# Nanobody variants against PHLPP2

The target was human PH domain leucine-rich repeat-containing protein phosphatase 2 (PHLPP2).

Target sequence: SHGLAEMAGQRNKLCVSALAMDSFAEGVGAVYGMFDGDRNEELPRLLQCTMADVLLEEVQQSTNDTVFMANTFLVSHRKLGMAGQKLGSSALLCYIRPDTADPASSFSLTVANVGTCQAVLCRGGKPVPLSKVFSLEQDPEEAQRVKDQKAIITEDNKVNGVTCCTRMLGCTYLYPWILPKPHISSTPLTIQDELLILGNKALWEHLSYTEAVNAVRHVQDPLAAAKKLCTLAQSYGCQDNVGAMVVYL

Starting nanobody (VHH), numbered sequentially like the target: EVQLVESGGGLVKPGGSLRLSCAASGFTFSSYDAAWFRQAPGKEREFVSAIRSGGDETYADSVKGRFTISRDNAKNSLYLQMNSLRAEDTAVYYCAANELELKDQLVEVYSVWGQGTLVTVSS

Backbone model:
């Protein structure tokens, strides 16, 4: 089960969207996603409406988690067409399925992302980050890649003065500086895995991973848990769009 | 150093033939998928043909029956035999490679690229 909260804060648009399917691919799996367009609502809505169908097609063509998740992001990026020429979106996708190594006894979780939405797993009461922050500030290898490709890094730490984010779906006019190829991680799930938290940039700018896990770990209702995370971020001064999803495992 | 270097481009008359080569170095070419793309002036780079590490071949509709992709893993080389050339085939042809078995027609799949070789089809 899951709970989702999205709050506009002091903004007049909600540019964060989410995808949640507790029953996916004929009931054998589950998929959860979060998308953040920063100042555009168009791309998160397109991804919300299309990425699950793309994933469904890709899982039928490969059993390799890295392959079908990468293809899902790359195909979804291309499907944005003209809408993705100058607009971009962070994308985070989490897929739970029976473990192919031992499907009778366990499930696996595969997380893929571009951008700054992050997924954190609560394992034995401790946060386990499952995604990568694609920003000039937090990823020196990405910063070096962008410089090697002759991008201008402005004084406000942005690629060509546009974005601090080095990977996203869309923004094709900034290729090859801004890439759609995701970070992907997989882990088998055990009884120690209590819940999964998805959050956009604004959430994680105001809550540490430990703080987020501690805030929701003993909350019984996942919707209440998701609302608690967003409310905490706002109480710490968040005025931007904030989104949180809590998935009970 | 990871490299792909194309050769074999040139001027050819319509209906003619040309064979492009791509030499790979600095990585285990035999485990990579490889492809040819082309870019005409003022147009986006477009897919021409791909060959998987296992040998499966894919072709764009516009070149099927006229172009043949092949690879020689012992020589770390990729080839494109182009027959029945048309004016529309004029472009810079690029060699590309990627380690994972991803969608083979998408430019964003390929992590290694050559600098390109010009093919001009002109009477």
């Amino acid at each position: 089960s899951h709970g989702l909260a999205e709050m506009a804060g002091q903004r007049n648009k909600l540019c964060v969207s989410a995808l949640a399917m507790d029953s996916f691919a004929e009931g054998v799996g589950a998929v959860y996603g979060m998308f953040d367009g920063d100042r555009n609502e168009e791309l998160p809505r397109l991804l919300q409406c299309t990425m699950a169908d793309v994933l469904l097609e890709e899982v039928q063509q490969s059993t390799n988690d890295t392959v079908f998740m990468a293809n899902t992001f790359l195909v979804s990026h291309r499907k944005l067409g003209m809408a993705g020429q100058k607009l971009g979106s962070s994308a985070l996708l989490c897929y739970i399925r029976p473990d192919t190594a031992d499907p009778a006894s366990s499930f696996s979780l595969t997380v893929a992302n571009v951008g700054t939405c992050q997924a954190v797993l609560c394992r034995g009461g401790k946060p386990v980050p499952l995604s990568k922050v694609f920003s000039l500030e937090q990823d020196p290898e990405e910063a070096q890649r962008v410089k090697d490709q002759k991008a201008i890094i402005t004084e406000d730490n942005k690629v060509n003065g546009v974005t601090c984010c080095t990977r996203m779906l869309g923004c094709t006019y900034l290729y090859p500086w801004i890439l759609p190829k995701p970070h992907i991680s997989s882990t088998p799930l055990t009884i120690q895995d209590e819940l999964l938290i998805l959050g956009n940039k604004a959430l994680w700018e105001h809550l540490s991973y430990t703080e987020a896990v501690n805030a929701v770990r003993h909350v019984q209702d996942p919707l209440a848990a998701a609302k608690k995370l967003c409310t905490l971020a706002q109480s710490y001064g968040c005025q931007d769009n904030v989104g949180a999803m809590v998935v009970y495992l | 150093e990871v490299q792909l270097v194309e050769s074999g481009g040139g001027l050819v008359k319509p209906g003619g033939s040309l064979r492009l080569s791509c030499a790979a170095s600095g990585f285990t070419f035999s485990s990579y998928d490889a492809a040819w793309f082309r870019q005409a002036p003022g147009k986006e780079r477009e897919f021409v043909s791909a060959i998987r590490s296992g040998g499966d071949e894919t072709y764009a509709d516009s070149v099927k029956g006229r172009f043949t992709i092949s690879r020689d893993n012992a020589k770390n080389s990729l080839y494109l035999q182009m027959n029945s050339l048309r004016a529309e085939d004029t472009a810079v042809y690029y060699c590309a490679a990627n380690e994972l078995e991803l969608k083979d027609q998408l430019v964003e799949v390929y992590s290694v690229w050559g600098q390109g070789t010009l093919v001009t089809v002109s009477s």

Nothing here was measured; all structures and binding effects are predictions.

## 1. L106->A and E108->T

The predicted annotation for L106->A with E108->T was affinity-reducing relative to the starting design. Both positions lay in the binder's CDR3, the loop that often dominates nanobody binding. One substitution shortened a hydrophobic side chain and the other removed a negative charge. Neither design could be placed reliably on the target, so contacts could not explain the result. The starting design was kept.

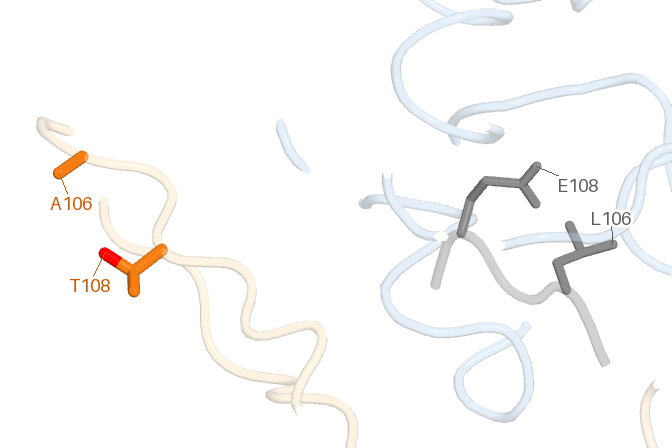
L106->A and E108->T, with the old binder overlaid on the new pose, old side chains gray and new ones orange; target residues, blue elsewhere, were too distant to draw. Each close-up shows one of several predicted models, with close polar atoms joined by dashes; only those that persist from model to model count as bonds in the text.

## 2. V107->W

Our model suggested that V107->W hindered recognition of the target. It replaced a small branched CDR3 side chain with a bulky indole, but the binding geometry remained uncertain and offered no explanation. The starting design stayed the best so far.

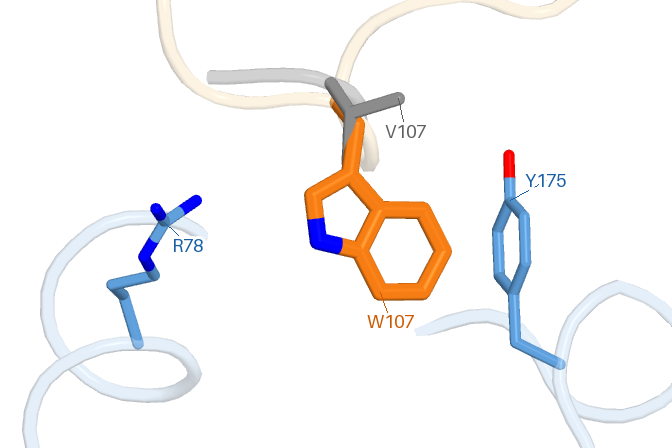
V107->W with target R78 and Y175.

## 3. E108->F

Computationally, the binder carrying E108->F bound unfavorably compared with the best design so far. Exchanging this CDR3 carboxylate for an aromatic ring again gave no dependable pose, leaving the cause unknown. The candidate was set aside.

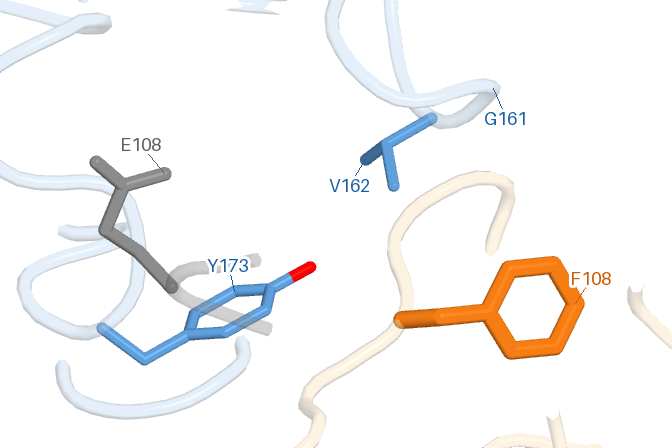
E108->F with target G161, V162 and Y173, the old binder overlaid on the new pose.

## 4. N98->D and L106->F

Incorporating N98->D and L106->F was predicted to boost affinity. The binder, previously without a reliable placement, now adopted a defined one. In CDR3, D98 formed a salt bridge with target K181, which a neutral asparagine could not have done. Binder F106 rested against target helix residues L74, V75 and R78, whose aliphatic portions plausibly suited a broad, nonpolar ring.

Either substitution, or both, could have produced the gain. Both were carried forward.

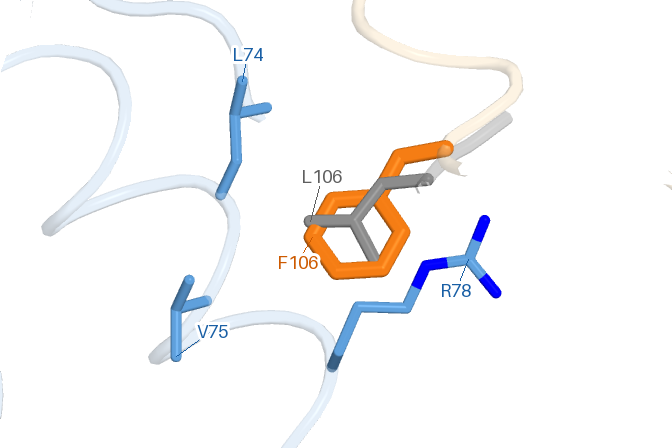
L106->F with target L74, V75 and R78.

## 5. V109->Y

The binder's predicted annotation was that V109->Y made it bind far worse. In the best design so far, CDR3 residue V109 made a backbone hydrogen bond to target K181. With tyrosine, the complex could no longer be modelled with confidence. A backbone lying that near the target may have left too little room for a large ring. Valine was retained.

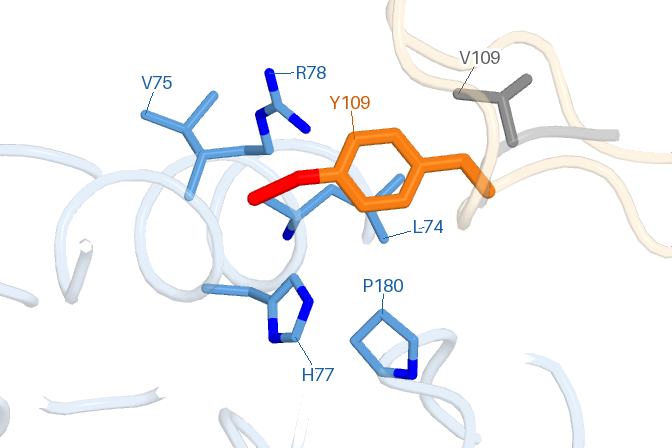
V109->Y with target L74, V75, H77, R78 and P180.

## 6. V109->E

Applied to the best design so far, V109->E strongly disfavored binding in the prediction. The defined pose, including the backbone hydrogen bond to target K181, was lost again. Although a nearby lysine might seem to invite an acid, glutamate was probably too long or too polar for this spot. The substitution was dropped.

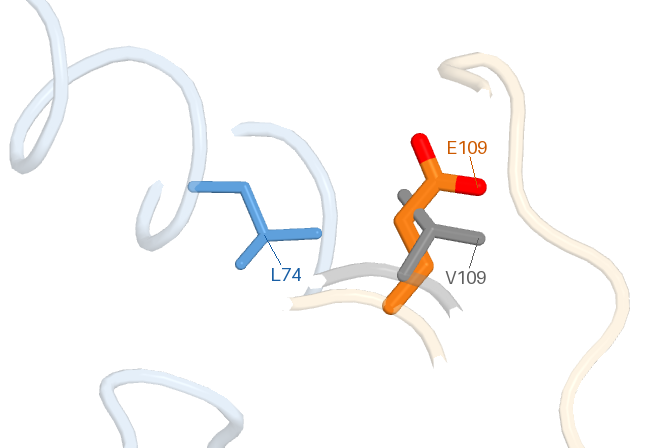
V109->E with target L74.

## 7. V109->A

The computed annotation for V109->A was strongly affinity-enhancing. Where valine had made the backbone hydrogen bond, alanine only grazed target L74 and K181. Elsewhere, binder L102 gained contact with target L74, and binder K103 lost a hydrogen bond to target Q61.

Alanine's own contacts hardly accounted for so large a gain. Taken with the tyrosine and glutamate results, it suggested a cramped position where a small side chain let the loop settle against the helix. This candidate became the best design so far.

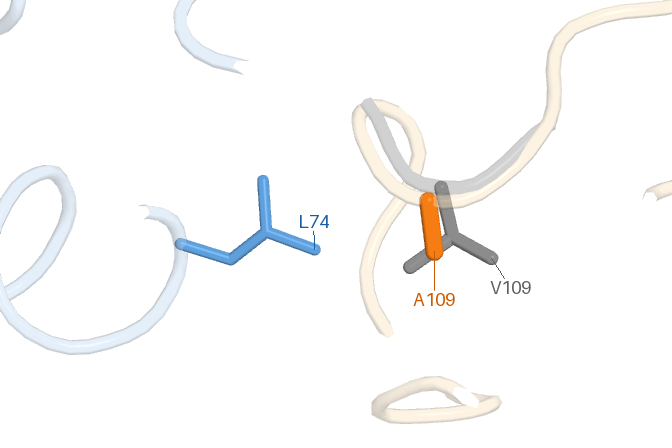
V109->A with target L74.

## 8. E108->L and S111->W

Our model suggested that E108->L with S111->W severely hindered recognition. Binder E108 had lain against target H77, Y175 and P180 and formed a salt bridge with R78, while S111, also in CDR3, had just brushed target K181. The candidate had no trustworthy pose. Leucine could not supply the salt bridge, and tryptophan may have added awkward bulk, but their effects could not be separated. Neither was kept.

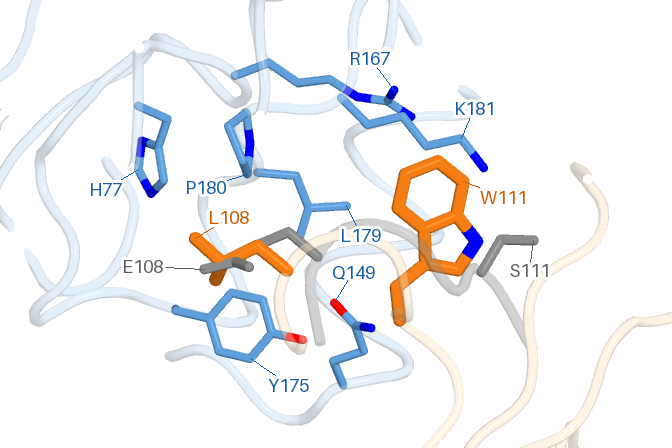
E108->L and S111->W with target H77, Q149, R167, Y175, L179, P180 and K181.

## 9. F106->Q and S111->E

Computationally, the binder carrying F106->Q and S111->E bound much less favorably than the best design so far. Q106 still met target L74 and R78 but no longer V75. Unlike serine, E111 made close contact and a salt bridge with target K181. Binder K103 also regained its hydrogen bond to target Q61, while binder E108 lost contact with target H77.

One plausible reading was that replacing an aromatic ring with a polar amide on a hydrophobic patch cost more than the new polar interactions returned, although neither substitution was tested alone. The pair was discarded.

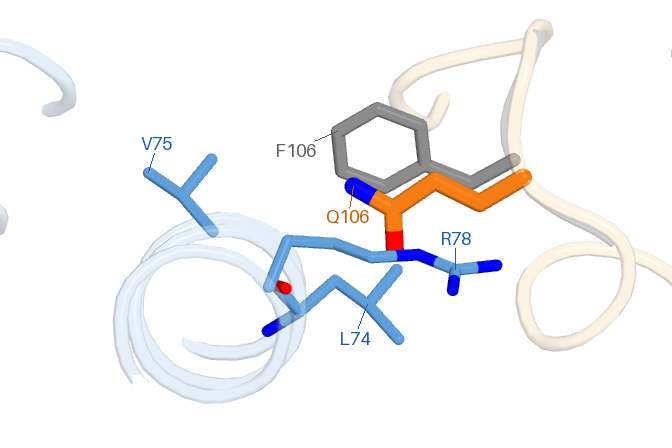
F106->Q with target L74, V75 and R78.

## 10. L102->F

Incorporating L102->F was predicted to reduce affinity sharply. This CDR3 leucine had nestled among target helix residues V67, A70, N71 and L74, whereas phenylalanine left the binder without a reliable placement. Both side chains are hydrophobic, so the larger, rigid ring probably fitted the surface poorly. Leucine stayed.

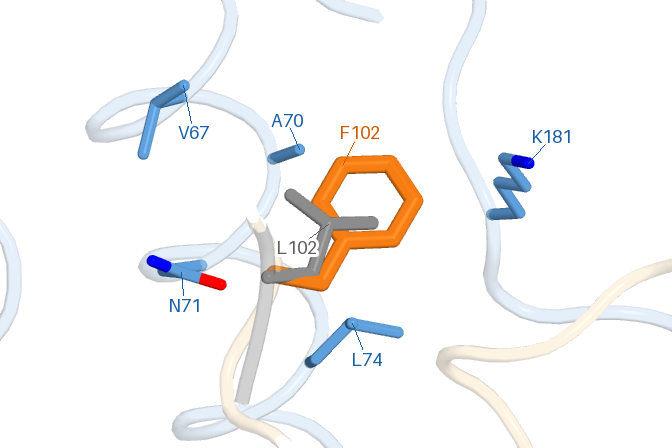
L102->F with target V67, A70, N71, L74 and K181.

## 11. V107->M and S111->D

The binder's computed annotation was that V107->M and S111->D together made it bind better. M107 leaned on target Y175, as valine had. D111 turned serine's glancing contact with target K181 into close packing and a salt bridge, giving that lysine another acidic partner alongside binder D98.

The charge pairing was the more visible change, but flexible methionine might also have fitted the tyrosine ring better, so neither could take sole credit. Both were carried forward.

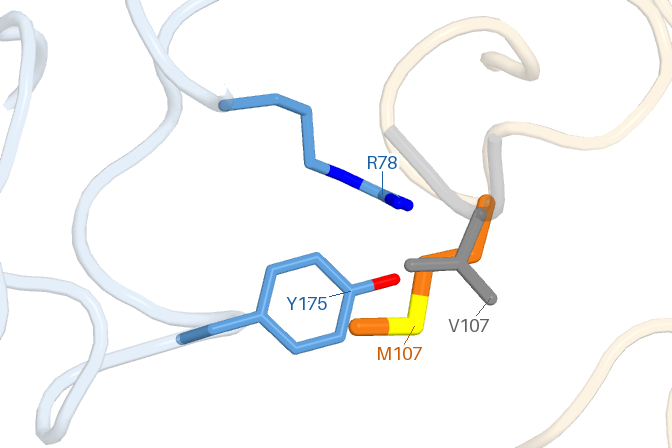
V107->M with target R78 and Y175.

## 12. K103->Q and E108->Y

Applied to the best design so far, K103->Q with E108->Y was predicted to disfavor binding heavily. In CDR3, Q103 preserved the backbone hydrogen bond to target N71 and the packing against N71 and V75, but lost lysine's salt bridge to target E58. Binder Y108 kept contact with target H77, Y175 and P180 and added L179, but lost the salt bridge to R78. Binder R45 gained a hydrogen bond to target Y175, and binder F106 exchanged target V75 for H77.

The added contacts apparently could not replace the lost charge pairs, though each substitution's share was unknown. Neither was adopted.

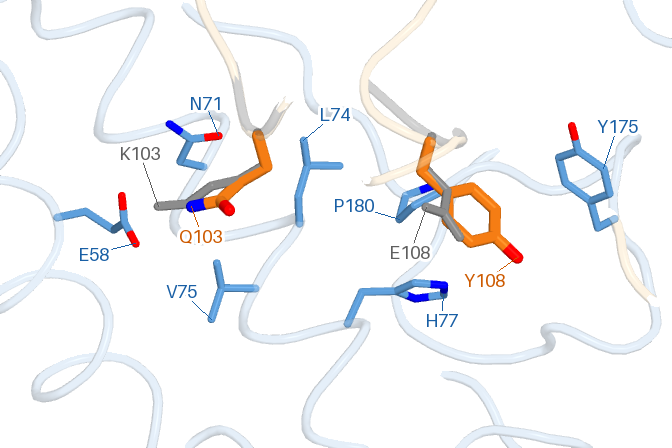
K103->Q and E108->Y with target E58, N71, L74, V75, H77, Y175 and P180.

## 13. D111->W

The predicted annotation for D111->W was affinity-reducing. Tryptophan gave up the packing and salt bridge with target K181 and lay against target R145, R167 and L179 instead. Binder L100 gained contact with target V67, and binder K103 a hydrogen bond to target Q61. The decline despite these additions suggested that pairing with the lysine mattered more than covering extra surface. Aspartate was retained.

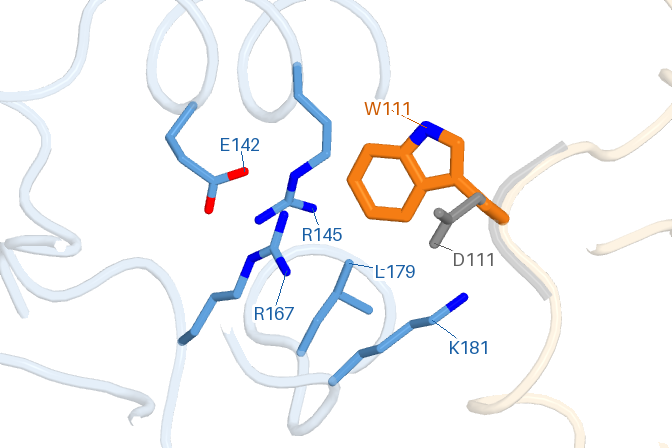
D111->W with target E142, R145, R167, L179 and K181.

## 14. L102->H

Our model suggested that L102->H greatly hindered recognition. Histidine still contacted target A70, N71 and L74 but lost V67, and binder D111 no longer packed against target K181. A polar ring was probably a poor match for this largely nonpolar patch. Since phenylalanine had also fared badly, leucine's branched aliphatic shape seemed important. The candidate was rejected.

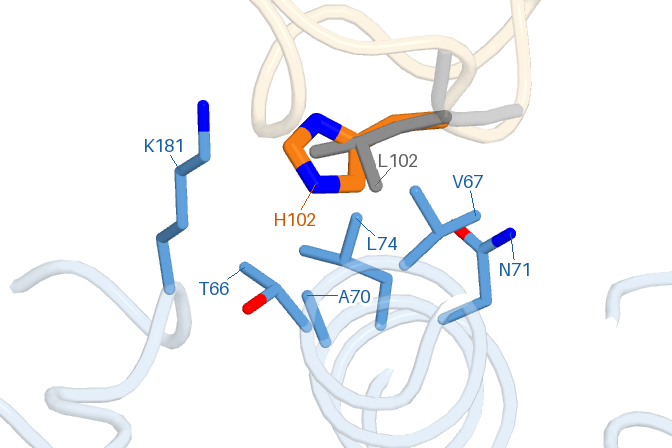
L102->H with target T66, V67, A70, N71, L74 and K181.

## The best design and what the predictions favored

Candidate 11 was the best overall, carrying N98->D, L106->F, V107->M, V109->A and S111->D. It had a confidently modelled interface and was predicted to bind far better than the starting design.

Final sequence: EVQLVESGGGLVKPGGSLRLSCAASGFTFSSYDAAWFRQAPGKEREFVSAIRSGGDETYADSVKGRFTISRDNAKNSLYLQMNSLRAEDTAVYYCAADELELKDQFMEAYDVWGQGTLVTVSS

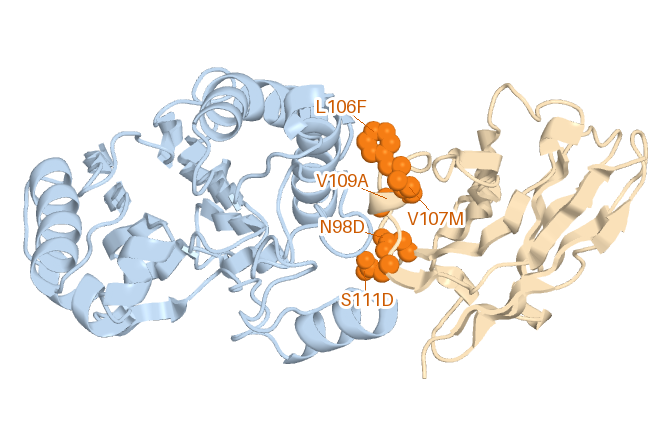
The final complex, with the target pale blue, the binder pale orange and side chains differing from the start as orange spheres.

CDR3 carried the interface. The predictions favored hydrophobic side chains along the target's helical surface: leucine at binder position 102 against V67, A70, N71 and L74, and phenylalanine at 106 against L74, V75 and R78. Binder L100 and M107 added contacts with target T66 and Y175, respectively. Position 109 did best as a small alanine, which made a backbone hydrogen bond to target K181 in the final model.

Around this core, the favored design matched the target's charges, with binder D98 and D111 facing target K181, binder E108 facing target R78, and binder K103 facing target E58. The predictions argued against rings at 102, bulky or acidic side chains at 109, and tryptophan at 111. They also disfavored a polar residue at 106 and the loss of charge at 103 and 108, although that evidence came mostly from paired substitutions.